A tryptophan flanked by arginines marked this site on the FAD assembly factor SdhE. It sat on a strongly basic helix, and a second helix and the N-terminal tail completed the surface facing the binder, a nanobody.

Target sequence: MTAVNTSTFSHQSDPHRRARLRWRARRGLLENDIIVERFFNRYETELSDDDVGALTQLFELPDNDLMDLLLARKEPEGALDVPSVRHVLSLLRAV

Starting nanobody: EVQLVESGGGTVQPGGSLRLSCEVSGTGFRIIEMGWDRQAPGKQRELVATIRSDGRINYADSVKGRFAISRDKDKNTVYLEMNNLKPEDTAVYYCDVLIWDLILGEYVDSWGQGTQVTVSS

The predicted pose of the binder on its target:
């Protein structure tokens, strides 16, 4: 029976976890990818674990839903309407 | 709790093929993304391929066109079909998963112990 490794380290202490978050952000839509690249270039080493959770939640969205949020065509609703998501979204919109 | 078991590694000649499998088991979580990364001796661990629960697939440029990732939802198993293998593909291949832990209410990254792939003449 093979043991599994789980996260005992914060996001910032593991370069592979940082790379995985960046990988998840890849959408294939040029506009989203430009915004996401600018964001990580500016903030990658400053993200808290809460920031990472909020970003992961945003990156689960379909491409058009994420684009609408990034371009301020809509605001977070339901499960996305929480302080951590609003925080990272404000940073994404400013880059 | 999530458990990951990789299998399918081995030794093949250049140009050969292998199929890696990773079975994800356990309860109390929702799988968000499954994938593979690899680490060659003396090199940094690198992402190879991922498949999201919504079916979106991404590949590293170095394997695009040669590797194919797929998932069997009934078994929570992810596969990596590796074709036209090259000596540069020699590495330990790790199955990675991103879950939403239903009890903790948070995302968790997990990975297995790895399976060796060796491409040699």
């Amino acid at each position: 029976m093979t043991a599994v490794n789980t996260s005992t380290f914060s996001h910032q202490s593991d370069p592979h976890r940082r790379a995985r978050l960046r990988w998840r952000a890849r959408r294939g839509l040029l506009e989203n990818d430009i915004i996401v690249e600018r964001f990580f270039n500016r903030y990658e080493t400053e993200l808290s674990d809460d920031d990472v959770g909020a970003l992961t939640q945003l990156f689960e969205l379909p491409d058009n839903d994420l684009m609408d949020l990034l371009l301020a065509r809509k605001e977070p609703e339901g499960a996305l309407d929480v302080p951590s998501v609003r925080h990272v979204l404000s940073l994404l919109r400013a880059v | 709790e999530v458990q990951l078991v990789e299998s399918g590694g081995g030794t093949v000649q250049p140009g050969g093929s292998l199929r890696l499998s990773c079975e994800v088991s356990g309860t109390g979580f929702r799988i968000i993304e499954m994938g593979w990364d690899r680490q060659a001796p003396g090199k940094q661990r690198e992402l190879v391929a991922t498949i999201r629960s919504d079916g979106r697939i991404n590949y590293a440029d170095s394997v695009k066109g040669r590797f194919a990732i797929s998932r069997d939802k009934d078994k929570n198993t992810v596969y990596l079909e590796m074709n036209n293998l090259k000596p540069e593909d020699t590495a330990v291949y790790y199955c990675d998963v991103l879950i939403w832990d239903l009890i903790l209410g948070e995302y968790v990254d997990s990975w297995g112990q790895g399976t060796q792939v060796t491409v040699s003449s």

Every structure here was computed, and every verdict on binding was a prediction drawn from a modelled interface. Residues are numbered sequentially along each chain, not by an antibody scheme. Each round altered the best nanobody so far, called the reference, and was compared with it.

Round 1 changed Leu98 to Ile in CDR3, where the leucine rested against the target's Arg24. With this substitution, the binder appeared to bind far less tightly in the model. No reliable pose emerged. Isoleucine branches closer to the backbone, so shape may have mattered as well as hydrophobicity.

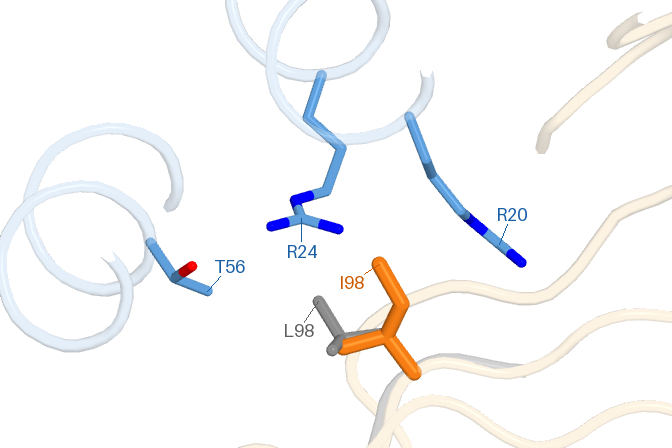
Leu98 to Ile near target Arg20 and Arg24, with the old side chain gray, the new one orange and target residues blue. The close-ups each come from a single predicted structure, whose polar contacts are dashed; the discussion ignores those that don't recur across predictions.

Round 2 changed Arg56 to Leu in CDR2. The arginine formed a salt bridge with target Asp63 but lay near the like-charged target Arg27. Probably, by the prediction, this left binding about as tight. Leucine only grazed target Arg26 and Arg27, and losing an attraction along with a repulsion may have evened out.

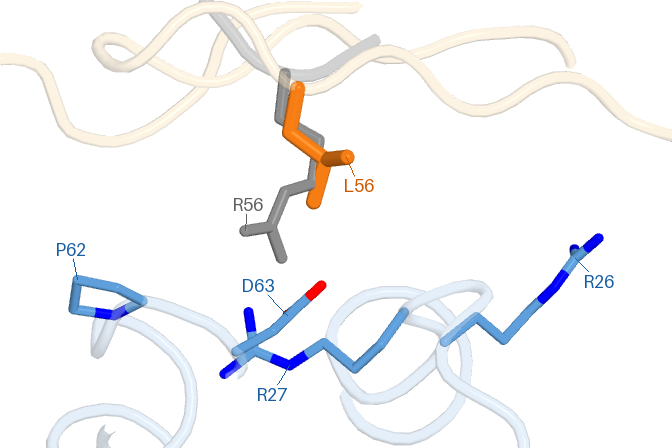
Arg56 to Leu near target Arg26, Arg27 and Asp63.

Round 3 changed the same Arg56 to Lys, together with Ser110 to Trp in CDR3, where serine skimmed the target's tail. What the pair did, basically, was leave predicted binding as it was. Lysine kept both the salt bridge and the repulsion. Tryptophan lay against target Ala3, Val4 and Asn5, but the binder's Trp111 lost its hold on Asn5, perhaps cancelling any gain.

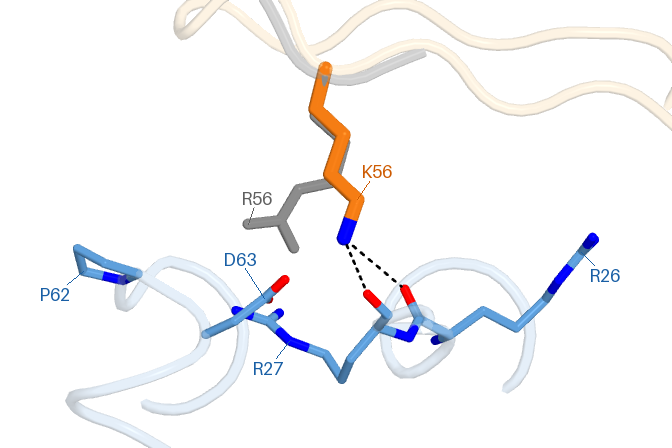
Arg56 to Lys near target Arg26, Arg27 and Asp63.

Round 4 combined Arg56 to Tyr with Asp109 to Asn. The arginine lay between target Arg27 and Asp63, while the CDR3 aspartate formed salt bridges with target Arg17, Arg20 and Arg24. According to the prediction, this variant bound better and became the reference. Tyrosine packed against target Arg26 and Arg27, and asparagine hydrogen-bonded to Arg17 and, backbone to backbone, to Ser7. An uncharged ring plausibly suited those arginines, though this round could not divide the credit.

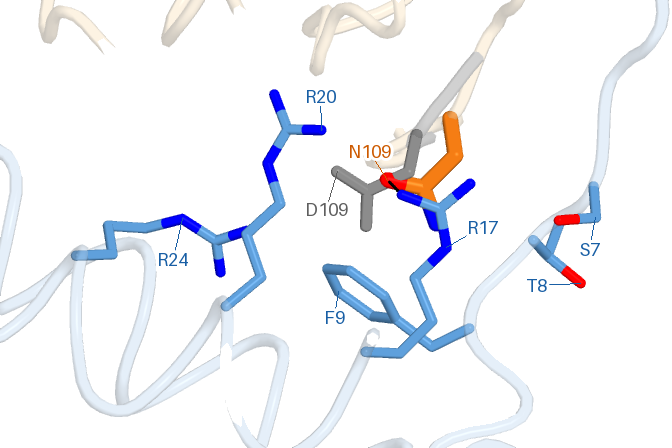
Asp109 to Asn near target Ser7, Arg17, Arg20 and Arg24.

Round 5 changed Arg52 to Tyr in CDR2. This arginine hydrogen-bonded to the backbone of target Arg24 and Arg26, close to Arg27's positive charge. With tyrosine there, predicted binding was far weaker. The model found no dependable pose, possibly because a rigid ring could not fit where a flexible chain had reached the backbone.

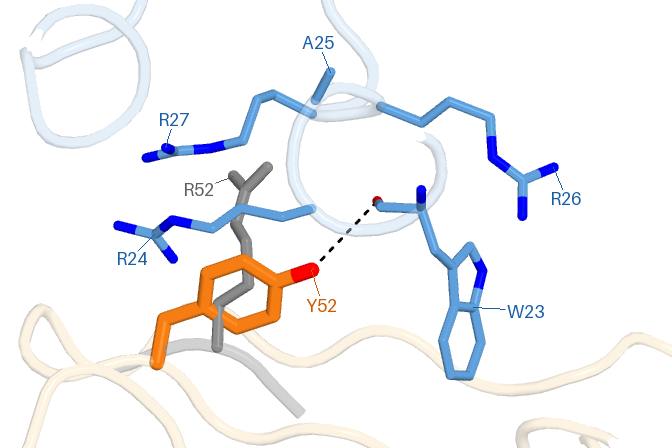
Arg52 to Tyr near target Arg24, Arg26 and Arg27.

Round 6 changed that backbone-bonding Arg52 to Lys, and Tyr56 to Arg, removing the ring from target Arg26 and Arg27. Probably, the model suggested, these left the binder binding much less tightly. Lysine kept the bond to target Arg24 but not Arg26, and Arg56 regained target Asp63. Both placed positive charge near target Arg27, a likely cost.

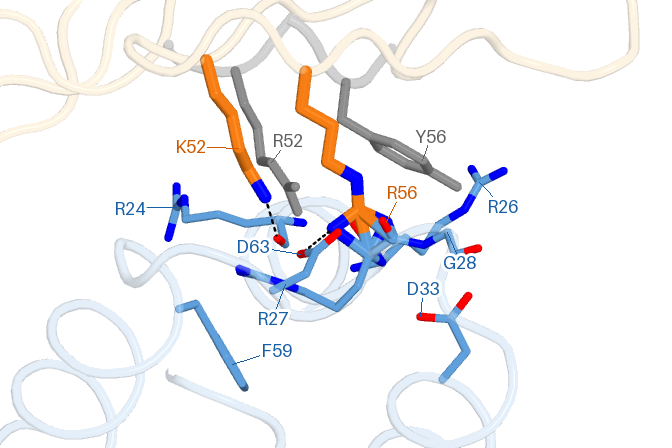
Arg52 to Lys and Tyr56 to Arg near target Arg24, Arg27 and Asp63.

Round 7 paired Asn58 to Val in CDR2 with Tyr107 to Arg in CDR3. The asparagine hydrogen-bonded to target Arg26 and the backbone of Trp23; the tyrosine lay along the second helix and bonded to target Glu60. What these did, basically, was sharply reduce predicted binding. Without a trustworthy pose, the loss could not be traced to either substitution.

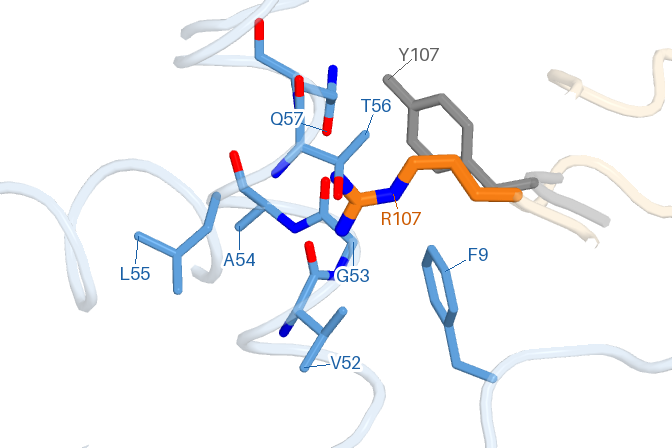
Tyr107 to Arg, laid onto the reference's pose, near target Gly53, Thr56 and Gln57.

Round 8 changed Arg52 to Gln, at the position that bonded to the target's backbone beside Arg27. According to the prediction, the glutamine variant bound better, and it was carried forward. Glutamine kept the bond to target Arg24's backbone and added one to Arg27, which also gained a salt bridge from the binder's Asp54. A flexible, neutral amide apparently supplied hydrogen bonds without the repulsion.

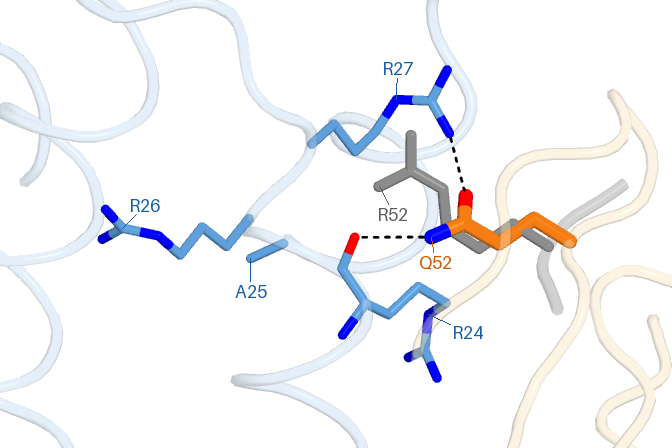
Arg52 to Gln near target Arg24, Arg26 and Arg27.

Round 9 combined Gly35 to Asp in CDR1 with Tyr107 to Gln. The glycine hardly reached target Arg20, whereas the tyrosine covered target Gly53, Thr56, Gln57 and Glu60. With both substitutions, the modelled binder appeared to bind far less tightly. No convincing pose resulted. Crowding at the former glycine, loss of the ring, or both could have been responsible.

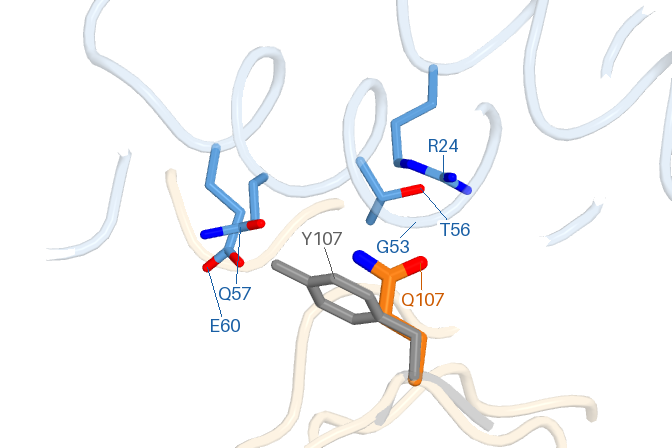
Tyr107 to Gln, laid onto the reference's pose, near target Thr56, Gln57 and Glu60.

Round 10 changed Glu33 to Asn in CDR1, where glutamate formed salt bridges with target Arg20 and Arg24. Probably this left the binder far weaker, as predicted binding fell steeply. The complex had no reliable pose. Shorter and uncharged, asparagine presumably could not replace a carboxylate between those arginines.

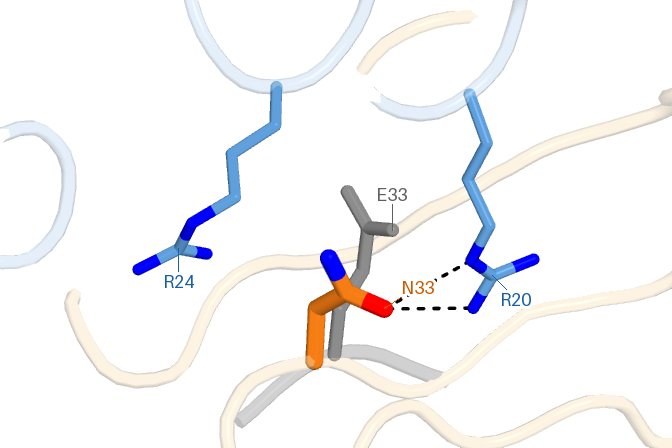
Glu33 to Asn near target Arg20 and Arg24.

Round 11 paired Met34 to Arg in CDR1 with Asn109 to Ile. Methionine only brushed target Arg20, and asparagine hydrogen-bonded to target Arg17. What the pair did, basically, was reduce predicted binding. Arg34 found no lasting partner, and Ile109 bonded only through its backbone, to target Ser7. Losing the polar contact with Arg17 may have hurt, as may a charge at a position that usually faces the nanobody's core.

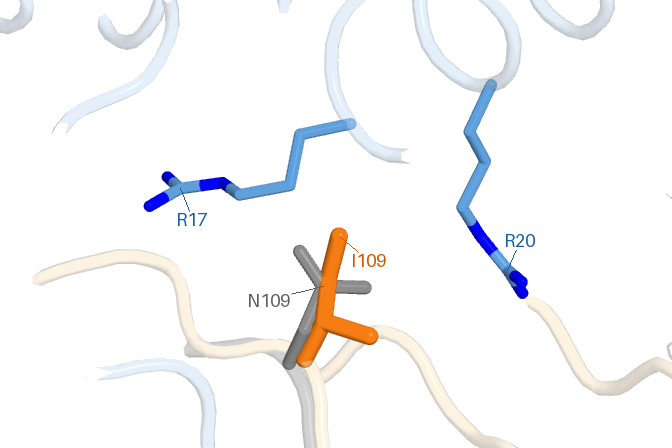
Asn109 to Ile near target Arg17 and Arg20.

Round 12 changed Asp54 to Thr in CDR2 and Leu98 to Ala, replacing a salt bridge partner of target Arg27 and a packing partner of target Arg24. According to the prediction, the variant bound far worse than the reference. Both new side chains made only glancing contact. Alanine was probably too small to support Arg24, although the lost salt bridge could have contributed.

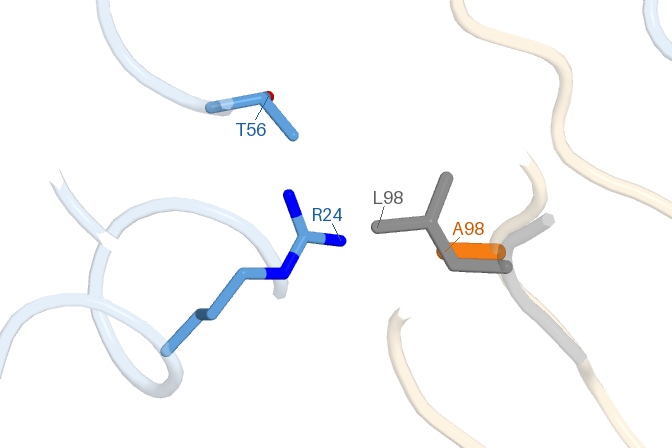
Leu98 to Ala near target Arg24 and Thr56.

Round 13 changed the salt-bridging Asp54 to Gly and the lightly engaged Ser110 to Asn. With these, the binder appeared in the model to bind about as tightly. Glycine lost target Arg27, asparagine leaned on target Val4, and the binder's Tyr56 reached target Asp63. The salt bridge thus seemed replaceable, which pointed toward Leu98 as the larger loss in round 12.

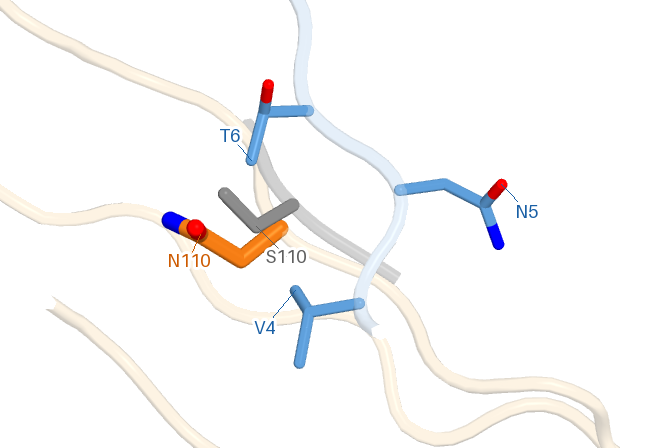
Ser110 to Asn near target Val4, Asn5 and Thr6.

Round 14 changed Asn58 to Arg, where asparagine lay against target Trp23 and bonded to its backbone. Probably, on the model's evidence, this left the binder binding more tightly, and it became the reference. Arginine preserved those contacts and extended onto target Arg26, while the binder's Thr50 regained a hydrogen bond to Trp23. The added packing apparently outweighed the like charge of Arg26.

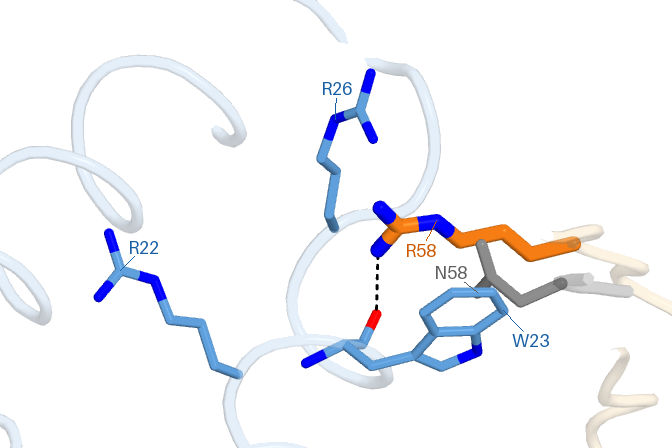
Asn58 to Arg near target Arg22, Trp23 and Arg26.

Round 15 changed Tyr56 to Arg alone, replacing a residue that packed against target Arg27 and bonded to its backbone. What this did, basically, was weaken predicted binding. Arginine merely brought like charge near Arg27, and the binder's Gln52 lost its hydrogen bonds to the target. This suggested that tyrosine had contributed to the gain in round 4.

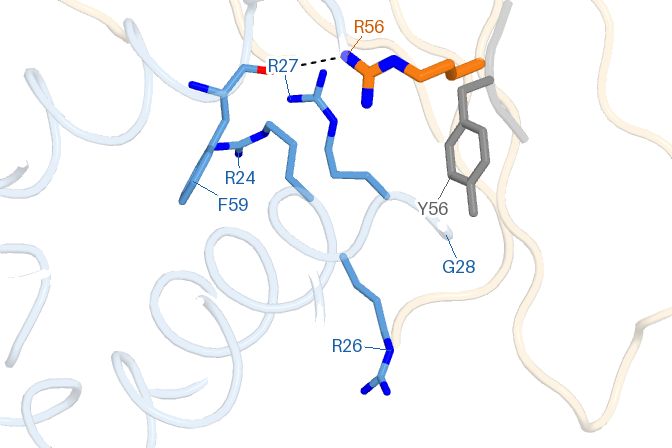
Tyr56 to Arg near target Arg24, Arg26 and Arg27.

Round 16 changed Tyr107 to Phe, removing the hydroxyl from a residue that touched target Thr56 and Gln57 and hydrogen-bonded to Glu60. According to the prediction, this variant bound worse than the reference. The ring stayed on Thr56 and Gln57 but lost Glu60, implying that the hydroxyl mattered.

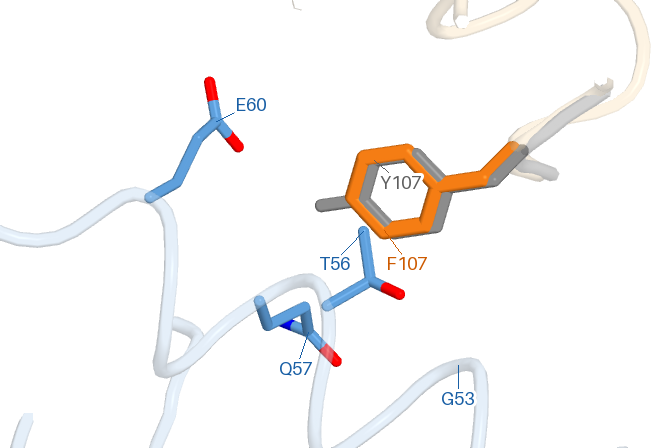
Tyr107 to Phe near target Thr56, Gln57 and Glu60.

Round 17 changed Asp54 to Glu and Leu98 to Glu, at positions contacting target Arg27 and Arg24 respectively. With these glutamates, predicted binding was far weaker. Yet Glu54 kept its salt bridge, and Glu98 still touched Arg24 while pairing with target Arg20. Those contacts did not explain the drop, though the binder's Asp96 and Asn109 both lost target Arg17, perhaps because the acids crowded one another.

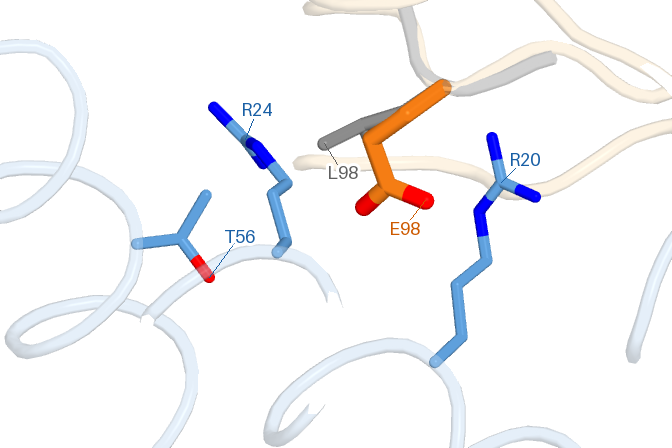
Leu98 to Glu near target Arg20 and Arg24.

Round 18 changed Tyr107 to Ser, removing the ring that spanned target Thr56, Gln57 and Glu60. Probably, judging by the model, this left the binder binding less tightly. Serine scarcely reached Thr56, and the binder's Trp100 took up some of the packing. A hydroxyl evidently needed the ring to carry it to Glu60.

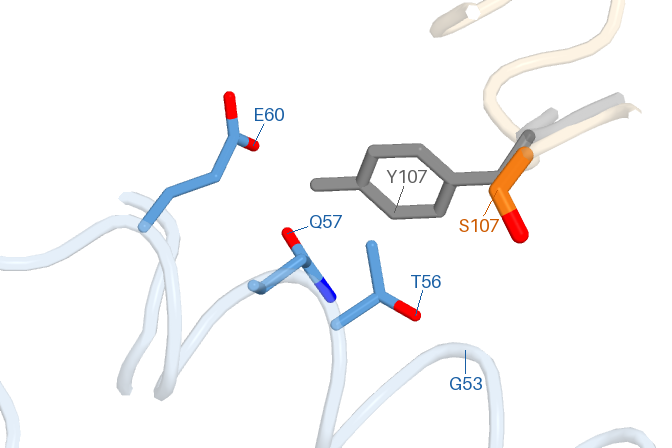
Tyr107 to Ser near target Thr56, Gln57 and Glu60.

Round 19 changed Tyr59 to Ala in CDR2, where tyrosine only skirted target Trp23. What this did, basically, was leave predicted binding unchanged. Alanine was equally marginal, suggesting that this side chain contributed little to the interface.

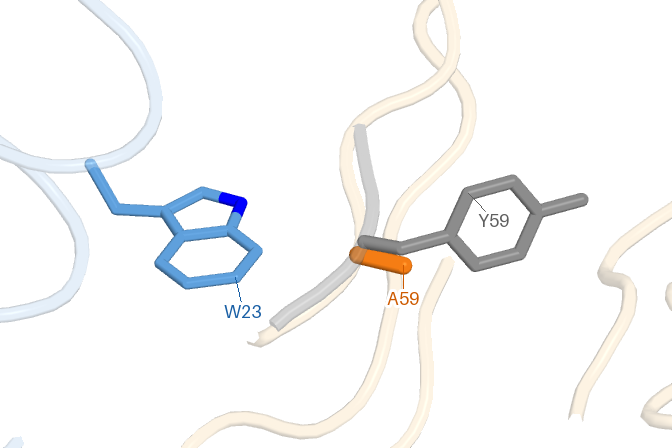
Tyr59 to Ala near target Trp23.

The best design was the reference from round 14, carrying Arg52 to Gln, Arg56 to Tyr, Asn58 to Arg and Asp109 to Asn. Its interface was modelled with confidence, and it was predicted to bind far better than the starting nanobody.

Final nanobody: EVQLVESGGGTVQPGGSLRLSCEVSGTGFRIIEMGWDRQAPGKQRELVATIQSDGYIRYADSVKGRFAISRDKDKNTVYLEMNNLKPEDTAVYYCDVLIWDLILGEYVNSWGQGTQVTVSS

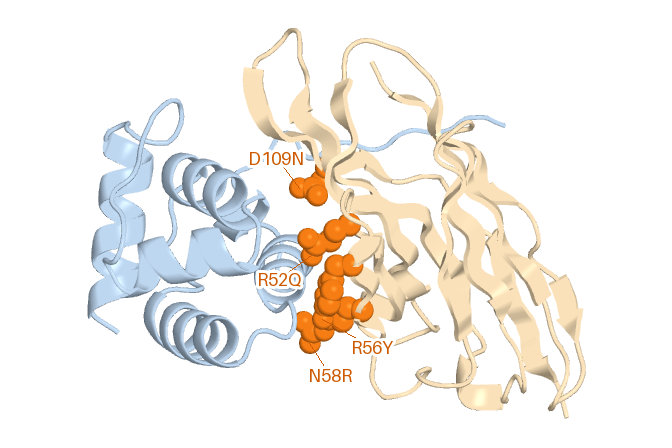
The final complex, with the target pale blue, the binder pale orange and the side chains that differ from the start as orange spheres.

Overall, the predictions favored a binder that met the target's Arg20 and Arg24 with an acid at position 33 and a leucine at 98. The binder's Asp37 and Asp96, never varied, added salt bridges to the same helix. Near target Arg27, the predictions preferred neutral hydrogen-bonding residues, a flexible glutamine at 52 and a tyrosine at 56. Arginine suited position 58, where it could pack along target Trp23 and Arg26, and the second helix called for both the ring and the hydroxyl of the binder's Tyr107. Asparagine at 109 was compatible with target Arg17, though never tested alone, while binder positions 54, 59 and 110 seemed more forgiving.

The changes to avoid, by these predictions, were positive charge beside target Arg27, a ring at binder position 52, and replacement of the binder's Glu33, Leu98 or Tyr107. Charge alone was a poor guide on this basic surface: a design with an extra acid fared badly, while a well-placed arginine improved predicted binding.